# Side-chain changes in a minibinder against D-aminoacyl-tRNA deacylase

The binder covers a patch of D-aminoacyl-tRNA deacylase from a Marinimicrobia bacterium that spans one helix, neighbouring strands and their loops. Charged and polar side chains surround a few hydrophobic ones, and the strands offer exposed backbone. All structures and outcomes described here are model predictions, and none comes from an experiment.

Target sequence: MIAIIQRVTSCDVVIDKKPTSSINHGILVLLGIEKDDNLDDIKYISKKILKMRIFNDNQKNMNLSVQDVDGSIMIVSQFTLCANVKKGNRPSYIGAMPINEARNIYNSFVDYMTEQHSKIESGVFQADMEVKLVNDGPVTISIRSRH

Starting binder, 94 residues: NIEIKLEIEIAKKIKKMALKMIRRISRALQQELEEALEKKGKLKKDPDNPDEKKKVEGKLDYVMSQYQAMQKIKRKVREFFEEVIEELKKELKQ

In silico complex, binder last:
Amino acid sequence: MIAIIQRVTSCDVVIDKKPTSSINHGILVLLGIEKDDNLDDIKYISKKILKMRIFNDNQKNMNLSVQDVDGSIMIVSQFTLCANVKKGNRPSYIGAMPINEARNIYNSFVDYMTEQHSKIESGVFQADMEVKLVNDGPVTISIRSRH
Amino acid sequence: NIEIKLEIEIAKKIKKMALKMIRRISRALQQELEEALEKKGKLKKDPDNPDEKKKVEGKLDYVMSQYQAMQKIKRKVREFFEEVIEELKKELKQ
């Protein structure tokens, strides 16, 4: 499972020109669901997102988690994170989980995160989404559950 | 005070249950949105069906409106319980 984490001052998801989800101060999670991802991958990525110390505390360096600052979390599915371009310039998505199984893993991930943190927002699985964000920093971190 | 501590725990449990129910409804609406958006995408490839296009767009607008309303309810429920718990914590310190 692959996650791209971006610290944001705001993030908005727009679908079919209509606002659907919005957060202020917090993080955007772009989630790529790989073949054979399971509950262990969900738990690993969720724990890293919740505990990772990437927020400042009154001019101190990145010392606080999203939970410490009561920040919001926006979760957006991004299967293109599973892209492989090593064999030319056309992306291969062979490593991505099939759509119906990936929907179940995505929903389970959002459910697991929501049990751990109350300020959870999400996109719509497989929708064409405009994701409008202001990166705070910038801070962008990549996490993988499997090598 | 034991009674205030118990009220805090009850409020946390009710918040969790309410947000869980809202999440179930929101997921059903997300699936309807996914289906409606897919149908709209397919109809862009068939310009000779204006009546069906209007039906699909009307369904999408309805489902989107319900989804947006549910997201507003979620935020209001979360904010309400956060305020209740914060006030009870202030009472506990007194």

The binder's first helix runs past target Asp111, Arg103 and Val124, while its second follows target Lys18 to Thr20 and Ser118 to Glu121. Each mutant is made from, and compared with, the current lead, initially the starting binder. Changes always refer to binder residues.

## 1. Arg27Leu + Gln68Lys

This mutant leaves predicted affinity about the same and is not kept. In the first helix, Leu27 still rests against target Asn107 but cannot reproduce the arginine's salt bridge to Asp111. In the second, Lys68 preserves the glutamine's hydrogen bond to the backbone of target Pro19. A new salt bridge between binder Arg75 and target Glu121 may offset the loss.

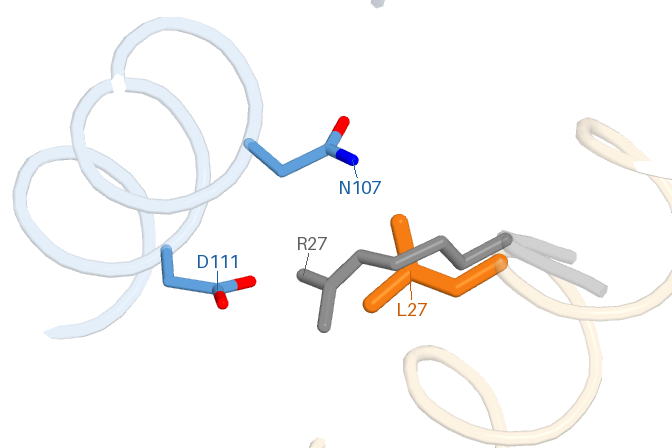
Arg27Leu beside target Asn107 and Asp111, with the old side chain gray, the new one orange and target residues blue. Each close-up shows one of several predicted models, with close polar atoms joined by dashes; some don't hold up in repeat predictions, and the text doesn't count them.

## 2. Arg23Glu + Glu34Trp + Arg78Asp

These changes are predicted to weaken binding, and the lead stands. All three remove salt bridges to the target: Arg23 with Asp111, Glu34 with Arg103 and Arg78 with Glu121. Glu23 still packs against target Thr114 and Asp78 hydrogen-bonds to Ser118, but the bulky Trp34 only grazes the surface. Placing acids near an already acidic stretch of the target probably adds to the cost.

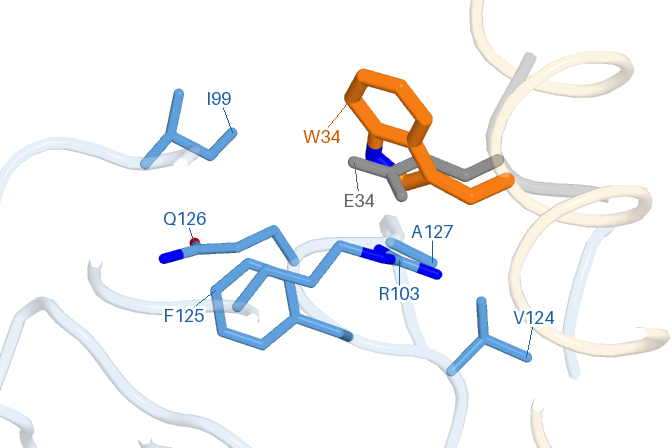
Glu34Trp with target Ile99, Arg103 and Val124 to Ala127.

## 3. Glu34Tyr + Asp61Leu

The modelled interaction gets weaker with this pair, which is dropped. Glu34 in the first helix pairs with target Arg103, and Asp61 in the second with Lys18. Their uncharged replacements make only marginal contact. Leu61 does remove a close approach of like charges with target Asp16, but that relief apparently fails to repay the lost salt bridges.

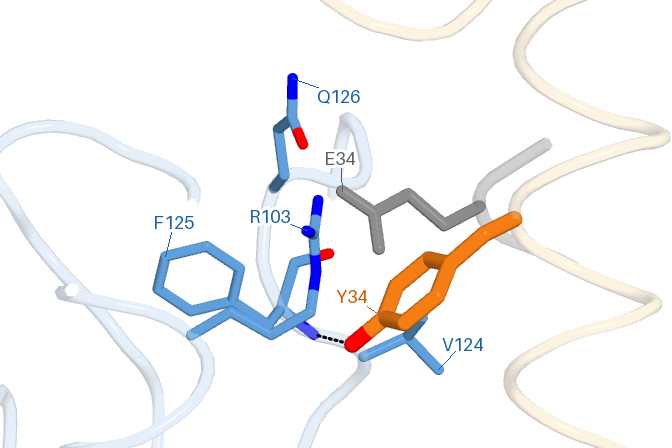
Glu34Tyr with target Arg103, Val124, Phe125 and Gln126.

## 4. Leu33Phe + Glu34Ala + Leu37Tyr

Predicted affinity decreases, so the lead is unchanged. Phe33 keeps the leucine's contact with target Val124 and extends to Ala127. However, Ala34 cannot pair with Arg103, and Tyr37 gives up the leucine's packing against Ile15. Binder Lys40 also loses target Asp16, and binder Met64 loses Lys18 and Thr20, suggesting that this end of the interface fits less closely.

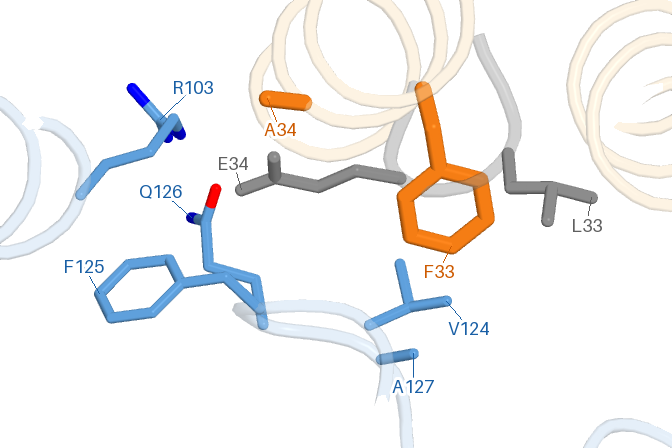
Glu34Ala + Leu33Phe with target Arg103 and Val124 to Ala127.

## 5. Arg27Lys + Leu60Asn + Asp61Ile

This mutant is expected to be a much weaker binder and is discarded. It has no reliable modelled placement, so only the former contacts can be read: Arg27 with target Asn107 and Asp111, Leu60 lightly with Asp16, and Asp61 with Lys18. Since lysine keeps the charge at 27, the second-helix changes are plausible culprits, although none is tested alone.

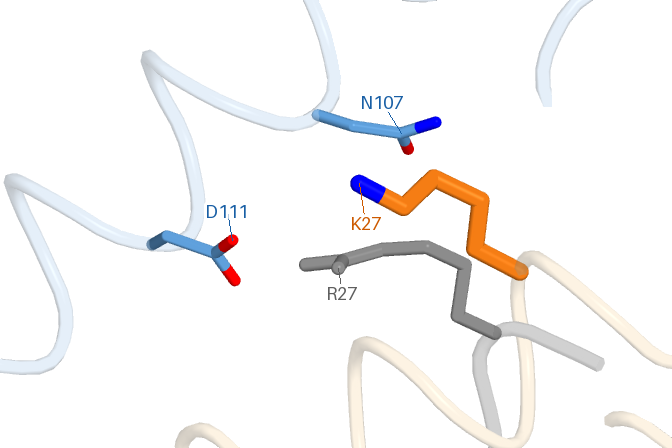
Arg27Lys with target Asn107 and Asp111.

## 6. Arg27Phe + Leu37Ala

Here the modelled interaction gets far weaker, and the lead stays. The binder again cannot be positioned with confidence. Phenylalanine cannot form a salt bridge with target Asp111, and alanine is probably too short to cover Ile15 as Leu37 does. Because mutant 1 tolerates losing Arg27, the missing charge alone is an unlikely explanation.

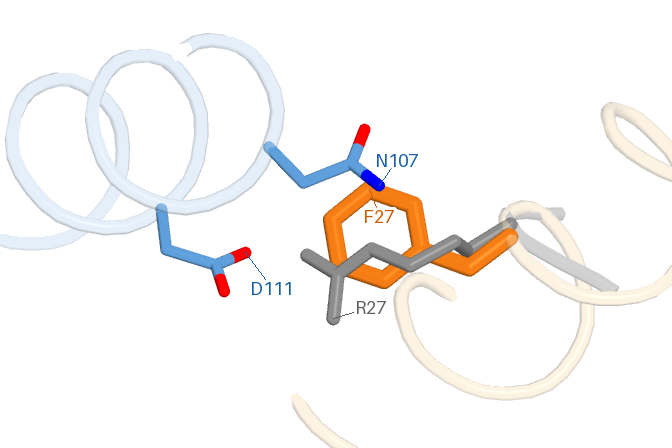
Arg27Phe with target Asn107 and Asp111.

## 7. Arg23Leu + Arg78Asn + Glu82Asp

The combination is predicted to strengthen binding and becomes the current lead. Leu23 gives up the salt bridge to target Asp111 but still packs against that residue and Thr114. In the second helix, Asn78 trades the arginine's pairing with Glu121 for hydrogen bonds to the side chain and backbone of Ser118. Asp82 forms a salt bridge with target Lys119, which the glutamate only brushes, despite lying near the like charge of Asp70.

Binder Leu19 also settles against target Ser118 and binder Arg27 hydrogen-bonds to Asn107, while binder Lys74 loses its salt bridge to Glu121. Shorter side chains may let the helices seat better, but no single change can be credited.

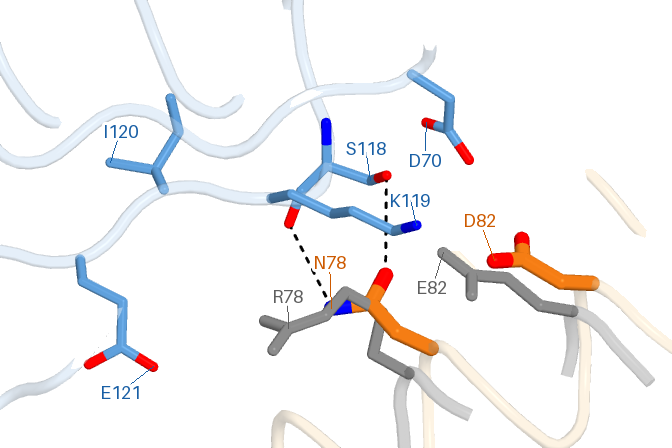
Arg78Asn + Glu82Asp with target Asp70 and Ser118 to Glu121.

## 8. Gln31Asn + Gln68Arg + Gln71His

By the score this mutant is inferior, and it is set aside. Neither residue at 31 makes lasting target contact. Arg68 keeps the backbone hydrogen bond to target Pro19 and adds packing there. His71 lies against Ser21 and hydrogen-bonds to Glu121, where the glutamine makes little contact. Binder Lys74 replaces Arg75 as the salt-bridge partner of Glu121. These contacts do not explain the decline.

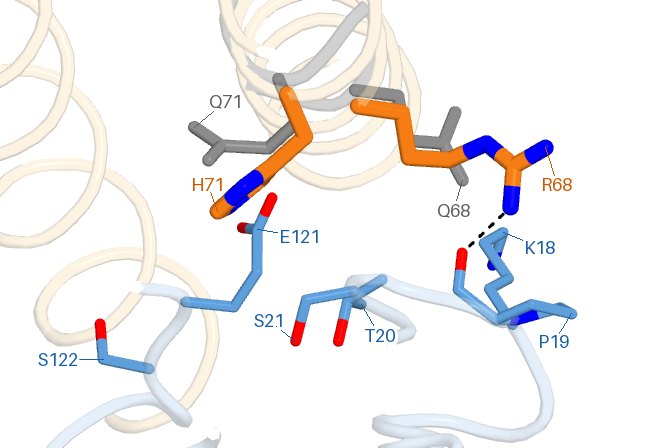
Gln71His + Gln68Arg with target Lys18 to Ser21, Glu121 and Ser122.

## 9. Lys15Arg + Arg75Gln

Predicted affinity increases, and this mutant takes over as the current lead. In the first helix, Arg15 packs against target Ser118 in place of the lysine's hydrogen bond. In the second, Gln75 abandons the arginine's salt bridge to Glu121, and binder Lys74 takes it up. Binder Leu23 now reaches target Val110 and Arg27 bonds to the Asn107 backbone, while Asn78 retains only its backbone bond to Ser118. The gain may come from these neighbouring adjustments.

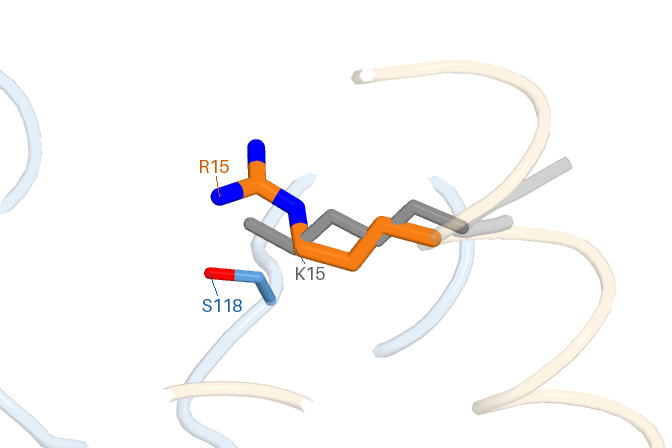
Lys15Arg with target Ser118.

## 10. Leu60Ala + Gln71His

The modelled interaction is essentially unchanged, so neither change is kept. Ala60 loses only the leucine's faint contact with target Asp16. His71 packs along Thr20, Ser21 and Glu121 and hydrogen-bonds to the last, while binder Leu37 shifts from target Ile15 to Asp16. The histidine's closer contact brings no net benefit here.

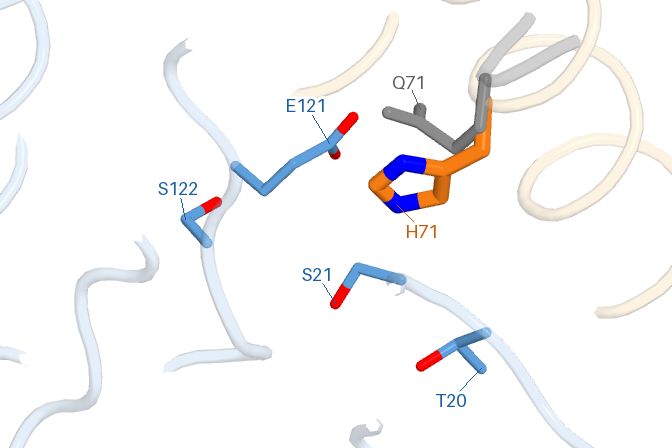
Gln71His with target Thr20, Ser21, Glu121 and Ser122.

## 11. Arg27Thr + Gln68His

A weaker binder is expected from this pair, and the lead holds. Arg27 now has both hydrogen bonds to target Asn107 and a salt bridge to Asp111, whereas the short threonine hardly reaches Asn107. His68 loses the Pro19 backbone bond that glutamine, lysine and arginine all make. Binder Lys20 picks up target Asp111, apparently without making up the difference.

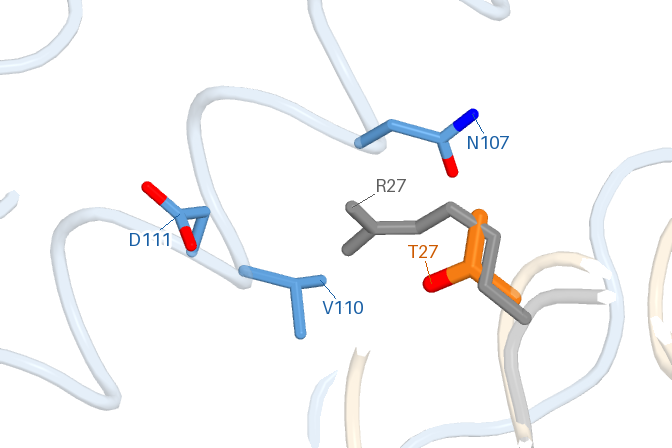
Arg27Thr with target Asn107, Val110 and Asp111.

## 12. Leu37Phe + Asp61Thr

Predicted affinity decreases sharply, and the mutant is dropped. Phe37 still packs against target Ile15, but Thr61 loses the salt bridge to Lys18, and binder Glu57 comes close to the like charge of target Asp16. Binder Arg27 also loses its bond to the Asn107 backbone. As in mutants 3 and 5, removing Asp61 accompanies a decline, though the larger side chain at 37 may contribute.

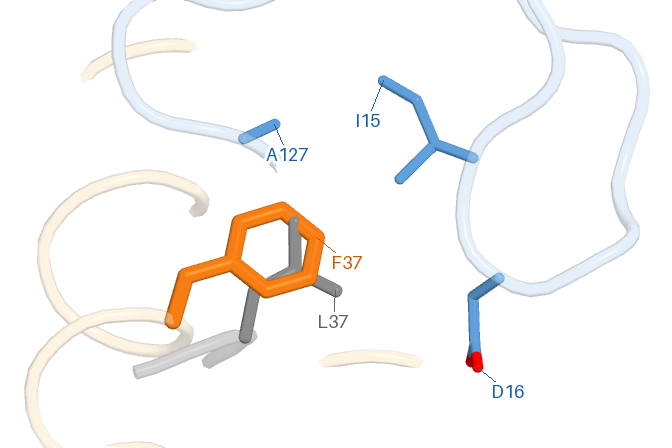
Leu37Phe with target Ile15, Asp16 and Ala127.

## 13. Asp51Gly + Gln71His

These changes have no clear effect on predicted binding, and the lead remains. Position 51, in the second helix, has no persistent target contact as either aspartate or glycine. His71 again meets target Ser21 and hydrogen-bonds to Glu121. At such a polar surface, the new bond may merely replace one with water.

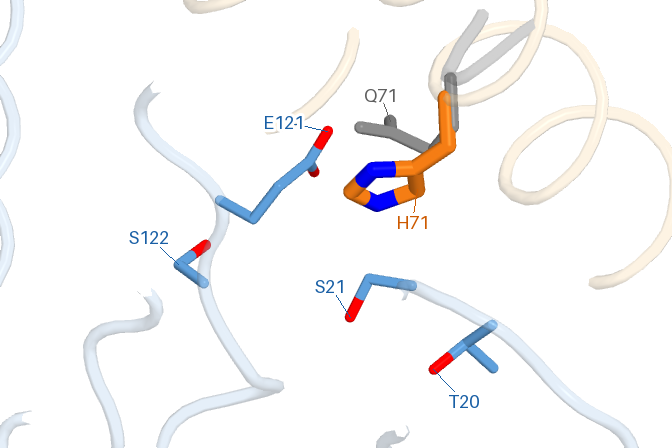
Gln71His with target Thr20, Ser21, Glu121 and Ser122.

## 14. Gln71Ile + Lys74Gly

The mutant is far inferior by the score and is not carried forward. Its placement is too uncertain to assign contacts. In the lead, Gln71 only skims target Thr20 and Glu121, but Lys74 hydrogen-bonds to the Ile120 backbone and pairs with Glu121. Glycine removes that side chain and tends to destabilize helices, making it the likelier cause, although isoleucine may also suit this polar spot poorly.

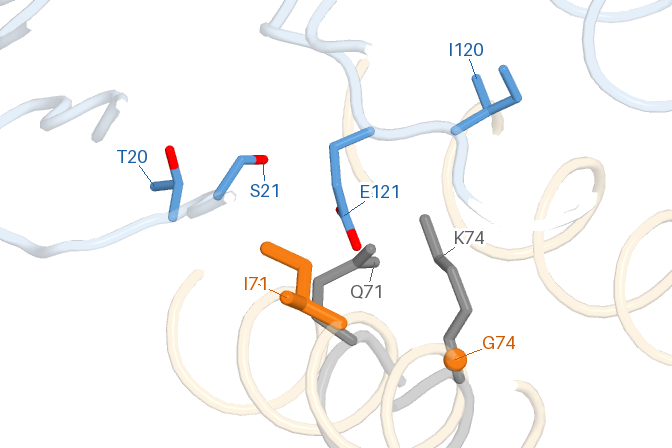
Lys74Gly + Gln71Ile, laid onto the earlier design's pose, with target Thr20, Ser21, Ile120 and Glu121.

## 15. Arg15Glu + Gln71His

Predicted affinity holds roughly level, leaving the lead in place. Glu15 keeps little of the arginine's contact with target Ser118, while His71 packs against Thr20 and Ser21 and hydrogen-bonds to Glu121. Tolerance of this charge reversal suggests that position 15 is peripheral. The repeated neutral results with His71 also point to the other changes as the source of mutant 8's decline.

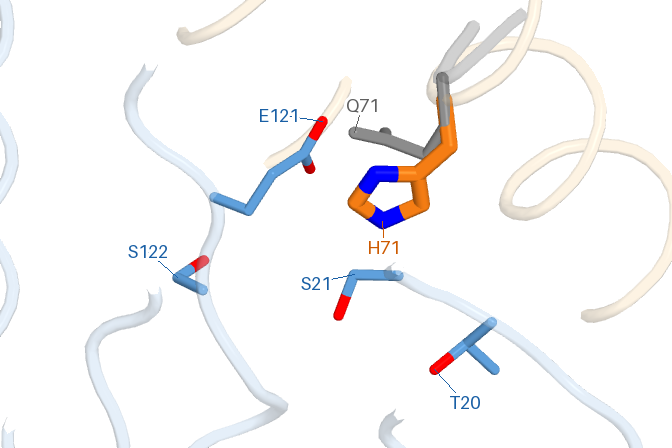
Gln71His with target Thr20, Ser21, Glu121 and Ser122.

## The final design and what the target favors

The best design is mutant 9, carrying Lys15Arg + Arg23Leu + Arg75Gln + Arg78Asn + Glu82Asp. It is expected to be a much stronger binder than the starting design, and its interface is modelled with confidence.

Final binder: NIEIKLEIEIAKKIRKMALKMILRISRALQQELEEALEKKGKLKKDPDNPDEKKKVEGKLDYVMSQYQAMQKIKQKVNEFFDEVIEELKKELKQ

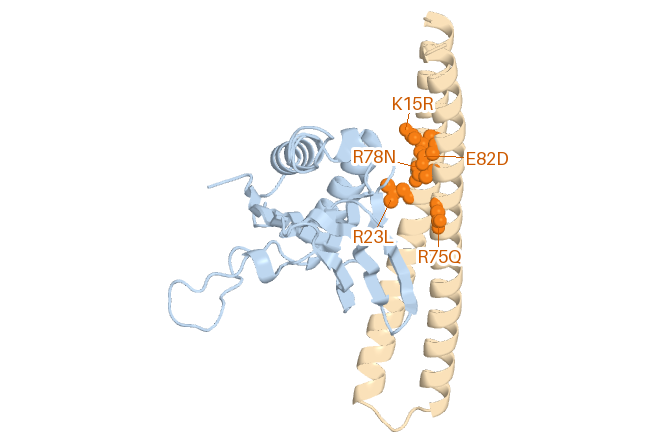
The final complex, with the target pale blue, the binder pale orange and side chains that differ from the start as orange spheres.

Because changes always come in groups, the preference at each position is an inference. The predictions favor hydrophobic side chains over the target's nonpolar spots: binder Leu23 on Val110 and Thr114, Leu33 on Val124, and Leu37 and Met64 on Ile15. Around them, they favor matched charges: binder Glu34 with target Arg103, Asp61 with Lys18, Asp82 with Lys119, Arg27 with Asp111 and Lys74 with Glu121. Exposed target backbone suits hydrogen-bond donors, with binder Gln68 at Pro19, Lys74 at Ile120 and Asn78 at Ser118.

Extra contacts do not guarantee a predicted gain, as His71 shows, and the arginines at binder positions 23, 75 and 78 appear dispensable. The predictions argue against removing the acids at 34 and 61, replacing Leu37 with alanine or an aromatic residue, introducing acids at 23 and 78, pairing a short residue at 27 with histidine at 68, and stripping the side chain from Lys74.